Side-chain swaps in a nanobody against CcmA

The target was CcmA, the cytochrome c biogenesis ATP-binding export protein of Reclinomonas americana.

Target sequence: MNLTKIQNLTIHNITGIRSNKIIFQNINFSLEKGSLFIIQGSNGSGKTTLLKIISGLLPKSQGDIIINNNFISENYLKDSLFYMDSTPSFKEDITLLDYLIYWNTLYNGLQNISYEYIRTSLFQLGLSHLQNKKISTLSLGQKKRLLISKLLLTNKQLWILDEPLIGLDKYWIKIFSTILLKHCKRGGIIIMSTHTDLNIKKNTFLILNTTNKFIQTLNNLI

Starting nanobody, numbered sequentially along the chain: QVKLEESGGGSVQTGGSLRLTCAASGRSSPLFRQGWFRQAPGKEREFVSGIEGNKGDTGYADSVKGRFTISRDNAKNTVDLQMNSLKPEDTAIYYCAAPVIDYDDSSWEFTLYWGQGTQVTVSS

Predicted starting complex, target first:
């Protein structure tokens, strides 16, 4: 997969409407490859709505998503991003192992199942002893770690993550922070929401405060 | 740099026992998570057993449950795999593995380190 095909991503005049109410208007920002962009704000400030609009899971009422100054179609995002919901939901209550086999088959084809890769991914994220358990038995933090396994399996350039730290203890927050920074160093782009401070130097990420519509200090990790 | 070294492999008859040891070096503190994988000829490497956390939570592949026991000695920085009731199907190269995170700029990897492997052969 071409991890760096997106050079620049521009959110231009995006307006979000939910239940016939304007949640936000005229959101503007631009990201280069290698950016970690954090959307901060209280619950109900429109963070989830904005992330879902950028992900194509909700329609935008106004505005544009512009990739490489329109040299790449917005439809490219449908196949190039990974979205993590704040409250993970799984359509089937199957085992963790079966879940990852299913998604590996979807990404890599029916003939190219790597059980070693799947099992090592579970091991790296501390889930090996749970591989035969049903997903419904997992804690929120364990569910989020399962989604990180899926995220790494897909290797998408654009990561859109809604409250990914909730449910993780300090050990797993450090691991996830390392994964985020490595992705950016490789030319990935991350847009994430959080209401919690990251244990990462403030000069290593960009911040949008949705309550003030400010963009705070911008830092490029590349 | 973490280095992992396996020992204790060898040949044994069906029903026999072996004890594998994985010694870790290159760190002053114990690794949070370590485990064993194995690779039989012509097959992919598969998970066998793992141990993690301060309490030493253990996990096993279904094929070895009840026969294999993993344990850890944090003072020696070693992890052992006691293999009982061995079967010919257990014949493989056994690899010790540990995921490591390095916060230093020279090594930004959440990566799985491997030992060189030790051969276990179970004859009929």
């Amino acid at each position: 997969m071409n991890l760096t095909k997106i050079q620049n991503l521009t959110i231009h005049n995006i307006t979000g409407i939910r239940s016939n109410k304007i949640i936000f208007q005229n959101i503007n920002f631009s990201l280069e490859k290698g950016s970690l962009f954090i959307i901060q704000g209280s619950n109900g400030s429109g963070k989830t709505t904005l992330l879902k609009i950028i992900s194509g899971l909700l329609p935008k009422s106004q505005g544009d998503i512009i990739i490489n100054n329109n040299f790449i179609s917005e439809n490219y995002l449908k196949d190039s991003l990974f979205y993590m919901d704040s409250t993970p939901s799984f359509k089937e209550d199957i085992t963790l192992l079966d879940y990852l086999i299913y998604w590996n088959t979807l990404y890599n084809g029916l003939q190219n199942i790597s059980y070693e890769y799947i099992r090592t991914s579970l091991f790296q994220l501390g889930l090996s002893h749970l591989q035969n358990k049903k997903i419904s038995t997992l804690s929120l933090g364990q569910k989020k770690r399962l989604l990180i396994s899926k995220l790494l399996l897909t290797n998408k350039q654009l990561w859109i993550l809604d409250e990914p730290l909730i449910g993780l203890d300090k050990y797993w927050i450090k691991i996830f922070s390392t994964i985020l920074l490595k992705h950016c160093k490789r030319g990935g782009i991350i847009i994430m929401s959080t209401h919690t401070d990251l244990n990462i130097k403030k000069n290593t990420f960009l911040i949008l405060n949705t309550t003030n519509k400010f963009i705070q200090t911008l830092n490029n990790l590349i | 740099q973490v280095k992992l070294e396996e020992s204790g492999g060898g040949s044994v008859q069906t029903g026999g026992s072996l004890r594998l040891t994985c010694a870790a070096s290159g760190r002053s503190s114990p690794l949070f998570r370590q485990g064993w994988f194995r690779q039989a000829p012509g097959k992919e490497r598969e998970f066998v057993s793992g141990i993690e956390g301060n309490k030493g939570d253990t996990g096993y592949a279904d094929s070895v449950k009840g026969r294999f026991t993993i344990s850890r000695d944090n003072a020696k920085n070693t992890v052992d795999l006691q293999m009982n009731s061995l079967k010919p199907e257990d014949t493989a190269i056994y690899y010790c593995a540990a995921p490591v995170i390095d916060y230093d700029d020279s090594s930004w990897e959440f990566t799985l380190y491997w030992g060189q492997g030790t051969q276990v052969t179970v004859s009929s």

All structures and binding effects described here were computed, and none was measured.

In round 1, F110Y in the binder's CDR3 made for a better predicted binder. F110 had rested against target Q124, L125 and I175. Tyrosine gave up L125, kept the other two and hydrogen-bonded to the Q124 backbone, which suggested that the site suited a ring with a polar tip. The swap was carried forward.

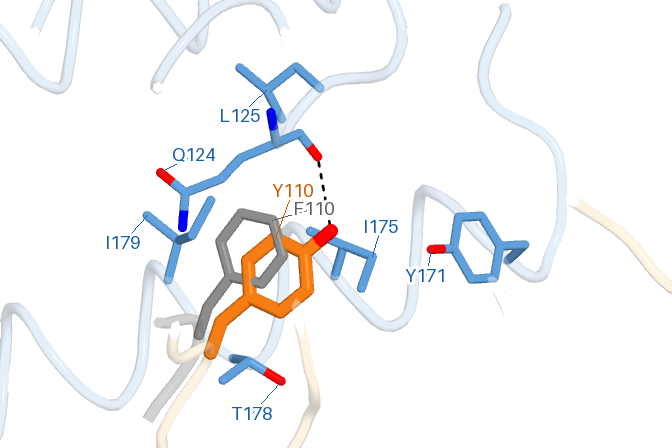
F110Y among target Q124, L125, Y171 and I175, with the old side chain gray, the new one orange and target residues blue. Here and below, any dashes link polar atoms that lie close in one sampled model; the text follows the consensus of the predictions, so the two can differ.

The predicted binding call for round 2, F32Y/R33E in CDR1, was a loss. Either ring at binder position 32 lay against target Y171. R33 had contacted target F123 and W172 and hydrogen-bonded to Y171, whereas glutamate reached only G126 and W172. Arginine stacks well on aromatic rings, so its removal was a plausible cause, though neither swap was tested alone.

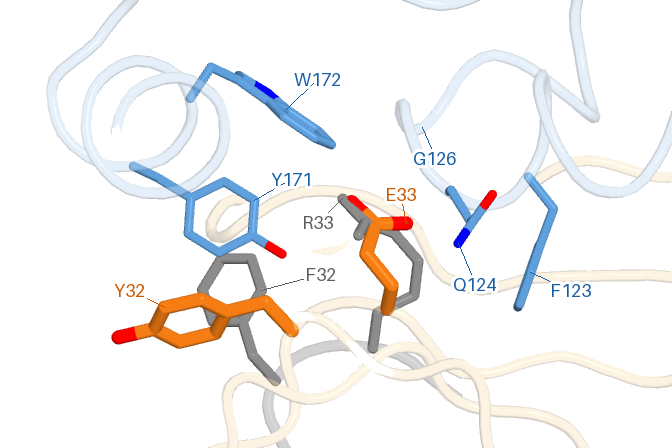
F32Y and R33E beside target F123, G126, Y171 and W172.

In round 3, the F32M/S106I variant, set against the running best, was a far weaker binder in the prediction. Binder F32 had leaned on target Y171, while S106 in CDR3 had only grazed target K185. The variant could not be placed reliably on the target, leaving no new contacts to explain the drop.

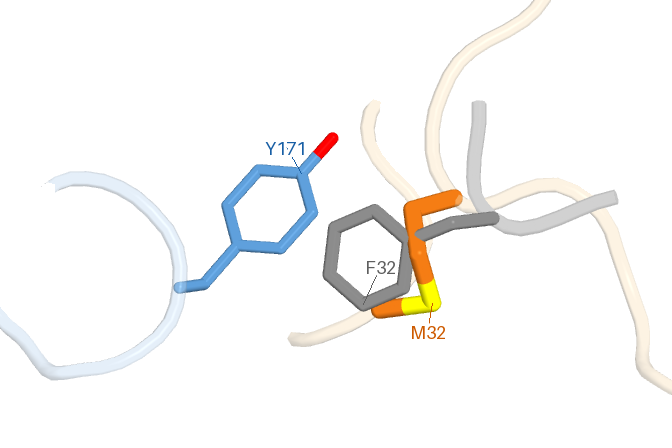
F32M beside target Y171.

In round 4, G59Q in CDR2 left predicted binding about unchanged. Glutamine settled against target H129, which glycine had hardly reached. Elsewhere, binder E44 gained a salt bridge to target R119, but hydrogen bonds to target Y171 and the Y115 backbone disappeared. These changes may have cancelled out, and the swap was not kept.

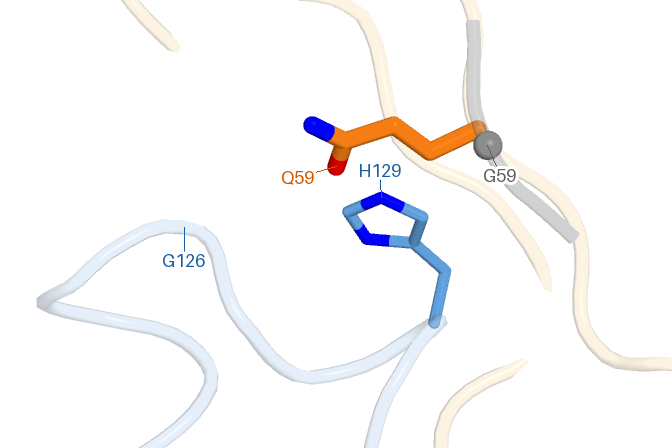
G59Q near target G126 and H129.

The computed call for round 5, A97P at the base of CDR3, was a large loss. Alanine had scarcely met target F123, and the variant had no dependable bound structure. Proline removes a backbone hydrogen-bond donor and may have distorted the strand supporting the loop, but the contacts could not show this.

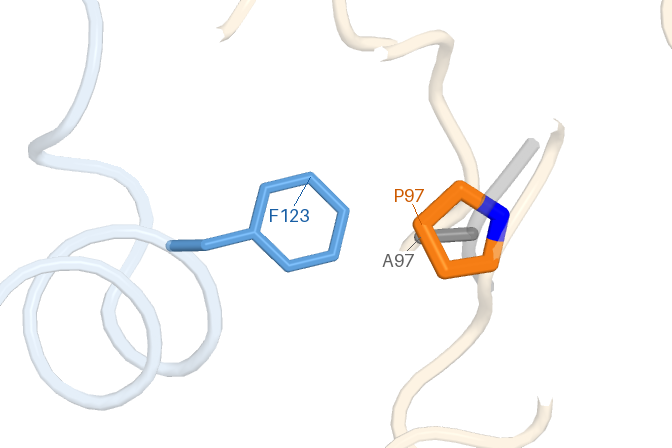
A97P near target F123.

The G59Q/I101F variant of round 6 was predicted to bind more weakly than the running best. Binder Q59 again met target H129. In CDR3, F101 kept isoleucine's contacts with target K174 and I175 and added T178. Since G59Q alone had been neutral, I101F was the likely cause, perhaps because a bulky ring fitted this helix surface less well despite touching more of it.

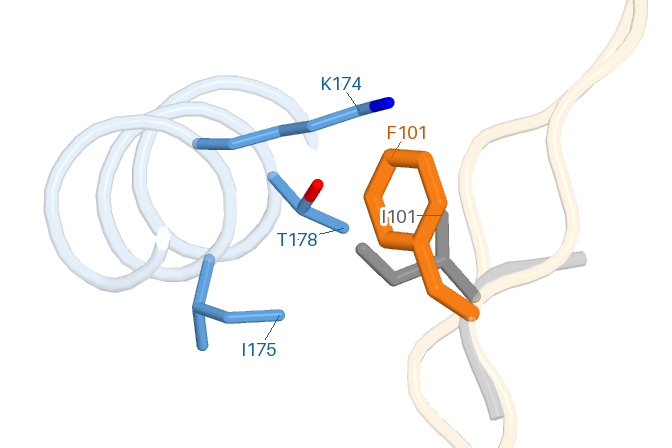
I101F beside target K174, I175 and T178.

In round 7, T58D/E109P made for a far better predicted binder. Binder position 58, in CDR2, had no lasting target contact before or after. In CDR3, E109 had only brushed target T178 and K182, whereas proline sat against the hydrophobic target L152. The nanobody also shifted on the target: its W108 now reached L152, its I101 met T178 and its E52 met Y171. Proline may have held CDR3 in a favorable shape, although its effect was not separated from that of T58D. Both swaps joined F110Y in the running best.

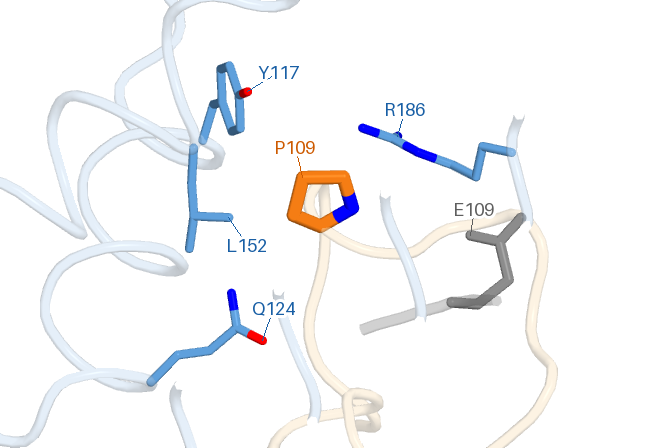
E109P with target Y117, Q124, L152 and R186, the old binder laid onto the new pose.

The modelled binding call for round 8, P99F in CDR3, was a loss. Proline had fitted against both target F123 and Q124, but phenylalanine kept only Q124. A compact, rigid residue apparently matched this stretch of helix better than a large aromatic one.

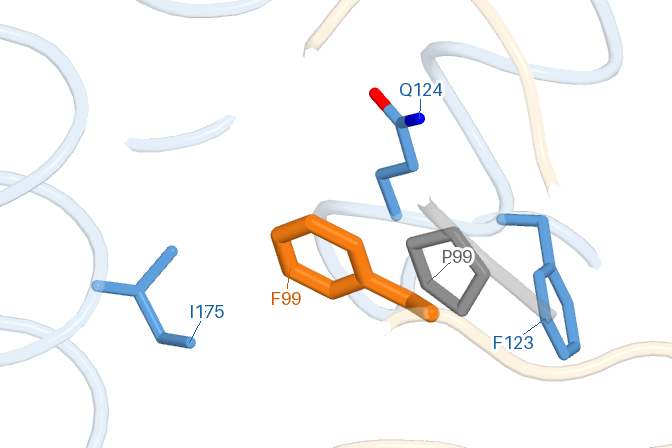
P99F among target F123, Q124 and I175.

Set against the running best, the Y103P/P109K variant of round 9 was a far weaker predicted binder. The backbone of binder Y103 had hydrogen-bonded to target K182, while P103 merely skimmed target T178. K109 lost proline's contact with target L152 and found no steady partner. Two CDR3 attachments thus went together, and either loss could have mattered.

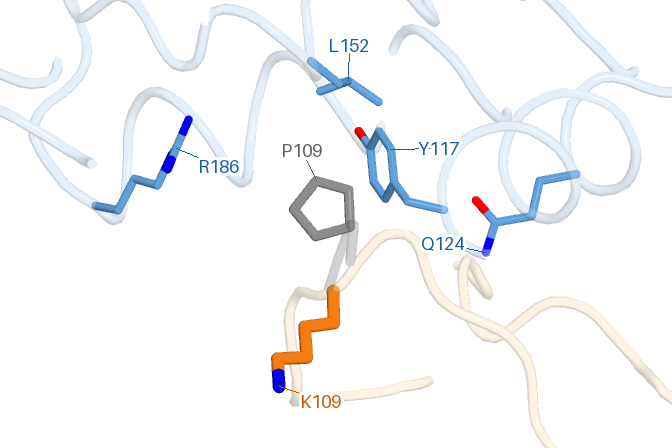
P109K with target Y117, Q124, L152 and R186.

In round 10, V100E/Y110G in CDR3 made for a worse binder in the model. Binder position 100 was marginal either way, close to target Q124 as valine and K182 as glutamate. Y110, in the shifted pose, had lain against target Y117 and hydrogen-bonded to N155. Glycine, lacking a side chain, left only faint contacts, which probably accounted for much of the decline.

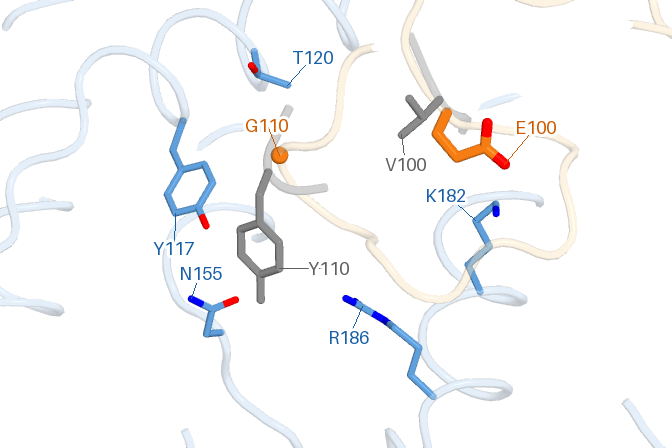
V100E and Y110G with target Y117, T120, N155 and K182.

The predicted call for round 11, F32I/P109N, was a large loss. Binder F32 had touched target I175 and made a backbone hydrogen bond to Y171, whereas isoleucine simply rested on Y171. The polar N109 left target L152 and hardly reached T178. The pose moved, and binder W108 lost L152 too. This fitted the idea that P109 organized the loop, without excluding a cost from F32I.

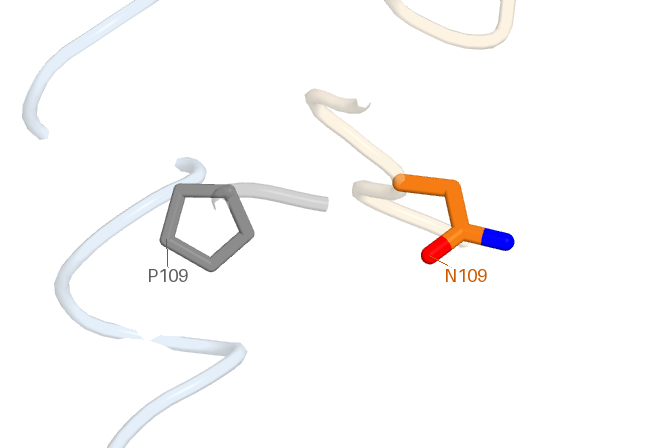
P109N, the old binder laid onto the new pose, with no target residue close enough to draw.

In round 12, the P109I/Y110I variant was computed to bind far more weakly than the running best. Binder I109 held no steady contact where proline had met target L152. I110 lay against target Y117, T120 and Q124 but lacked tyrosine's hydrogen bond to N155. Hydrophobic bulk alone seemed unable to replace the proline and tyrosine pair.

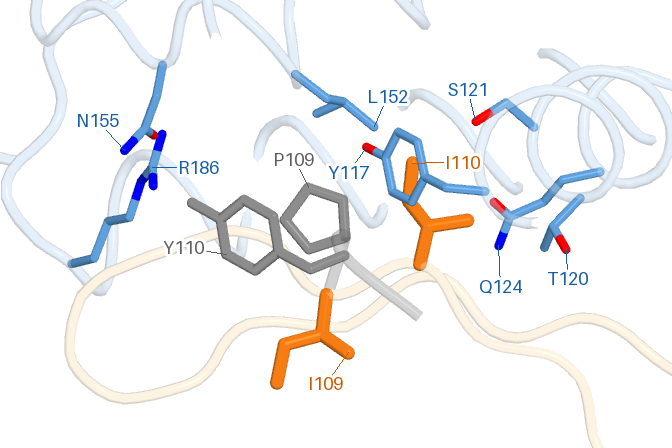
P109I and Y110I among target Y117, T120, Q124, L152 and N155.

In round 13, Q34A/D104K made for a worse predicted binder. Binder position 34, in CDR1, only grazed target F123 in either form. D104 in CDR3 had formed a salt bridge with target K185, and lysine lost it, keeping just a glancing contact with K182. A positive charge near two target lysines was the likelier problem.

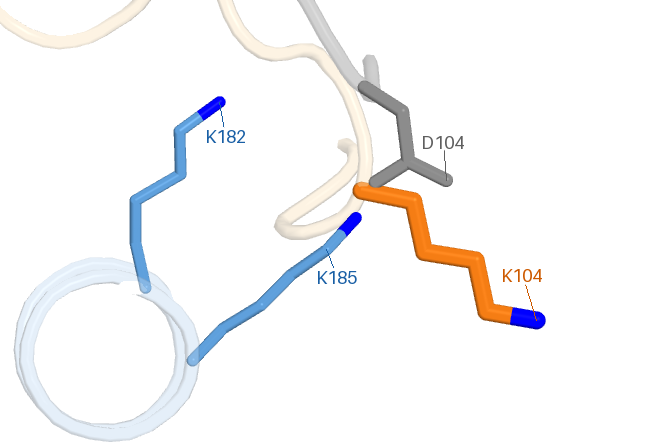
D104K near target K182 and K185.

The computed binding call for round 14, W108Y in CDR3, was a loss. Tryptophan had hydrogen-bonded to target Q124 while spanning L152, I179, K182 and R186. Tyrosine retained only R186, and binder P109 also came away from target L152. The smaller ring appeared unable to bridge these target helices as the indole had.

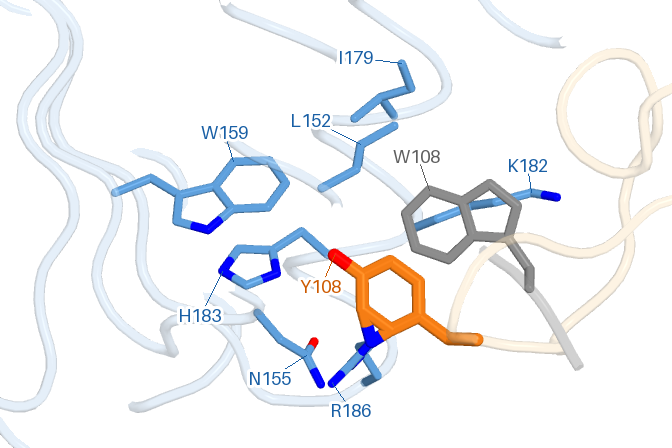
W108Y among target L152, I179, K182 and R186.

The D104T variant of round 15, set against the running best, was a weaker predicted binder. Threonine gave up the salt bridge to target K185 and only brushed K182, while binder W108 slipped off target L152. Because a neutral replacement also hurt, the missing negative charge offered an explanation common to this round and round 13.

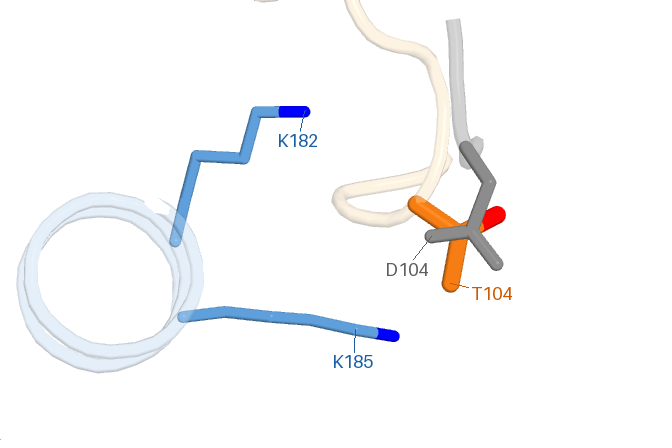
D104T near target K182 and K185.

The best design overall came from round 7 and carried T58D/E109P/F110Y. It was predicted to bind far better than the start, with moderate confidence in its modelled interface.

Final sequence: QVKLEESGGGSVQTGGSLRLTCAASGRSSPLFRQGWFRQAPGKEREFVSGIEGNKGDDGYADSVKGRFTISRDNAKNTVDLQMNSLKPEDTAIYYCAAPVIDYDDSSWPYTLYWGQGTQVTVSS

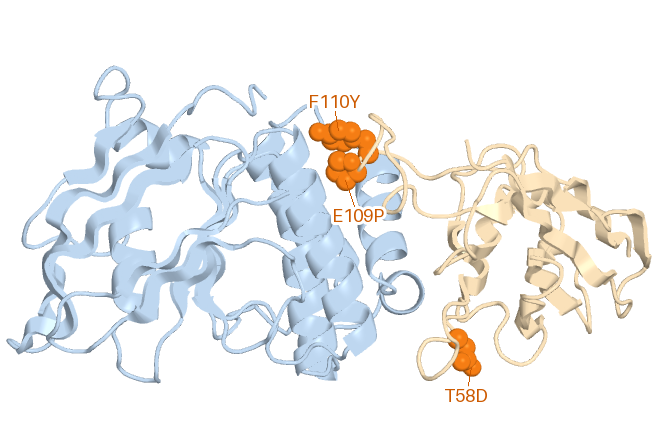
The whole final complex, with the target pale blue, the binder pale orange and the side chains changed by T58D/E109P/F110Y as orange spheres.

Taken together, the predictions favored a binder that gripped CcmA through CDR3: a broad tryptophan at 108 spanning target Q124, L152 and I179, a rigid proline at 109 against L152, a tyrosine at 110 reaching Y117 and N155, and a negative charge at 104 facing K185. Single swaps supported the choices at 104, 108 and 110, whereas the case for P109 rested on paired swaps and the role of D58 remained unresolved. Around target F123, the favored design kept a compact P99 alongside L112 and framework F37 and F47, while its F32 and R33 engaged target Y171, W172 and I175.

The predictions argued against phenylalanine at binder positions 99 and probably 101, proline at 97, a smaller ring at 108 and removal of the acid at 104. With less certainty about each individual swap, they also disfavored replacing F32, R33, Y103, P109 or Y110. An added contact, as at position 59, was not enough by itself to improve predicted binding.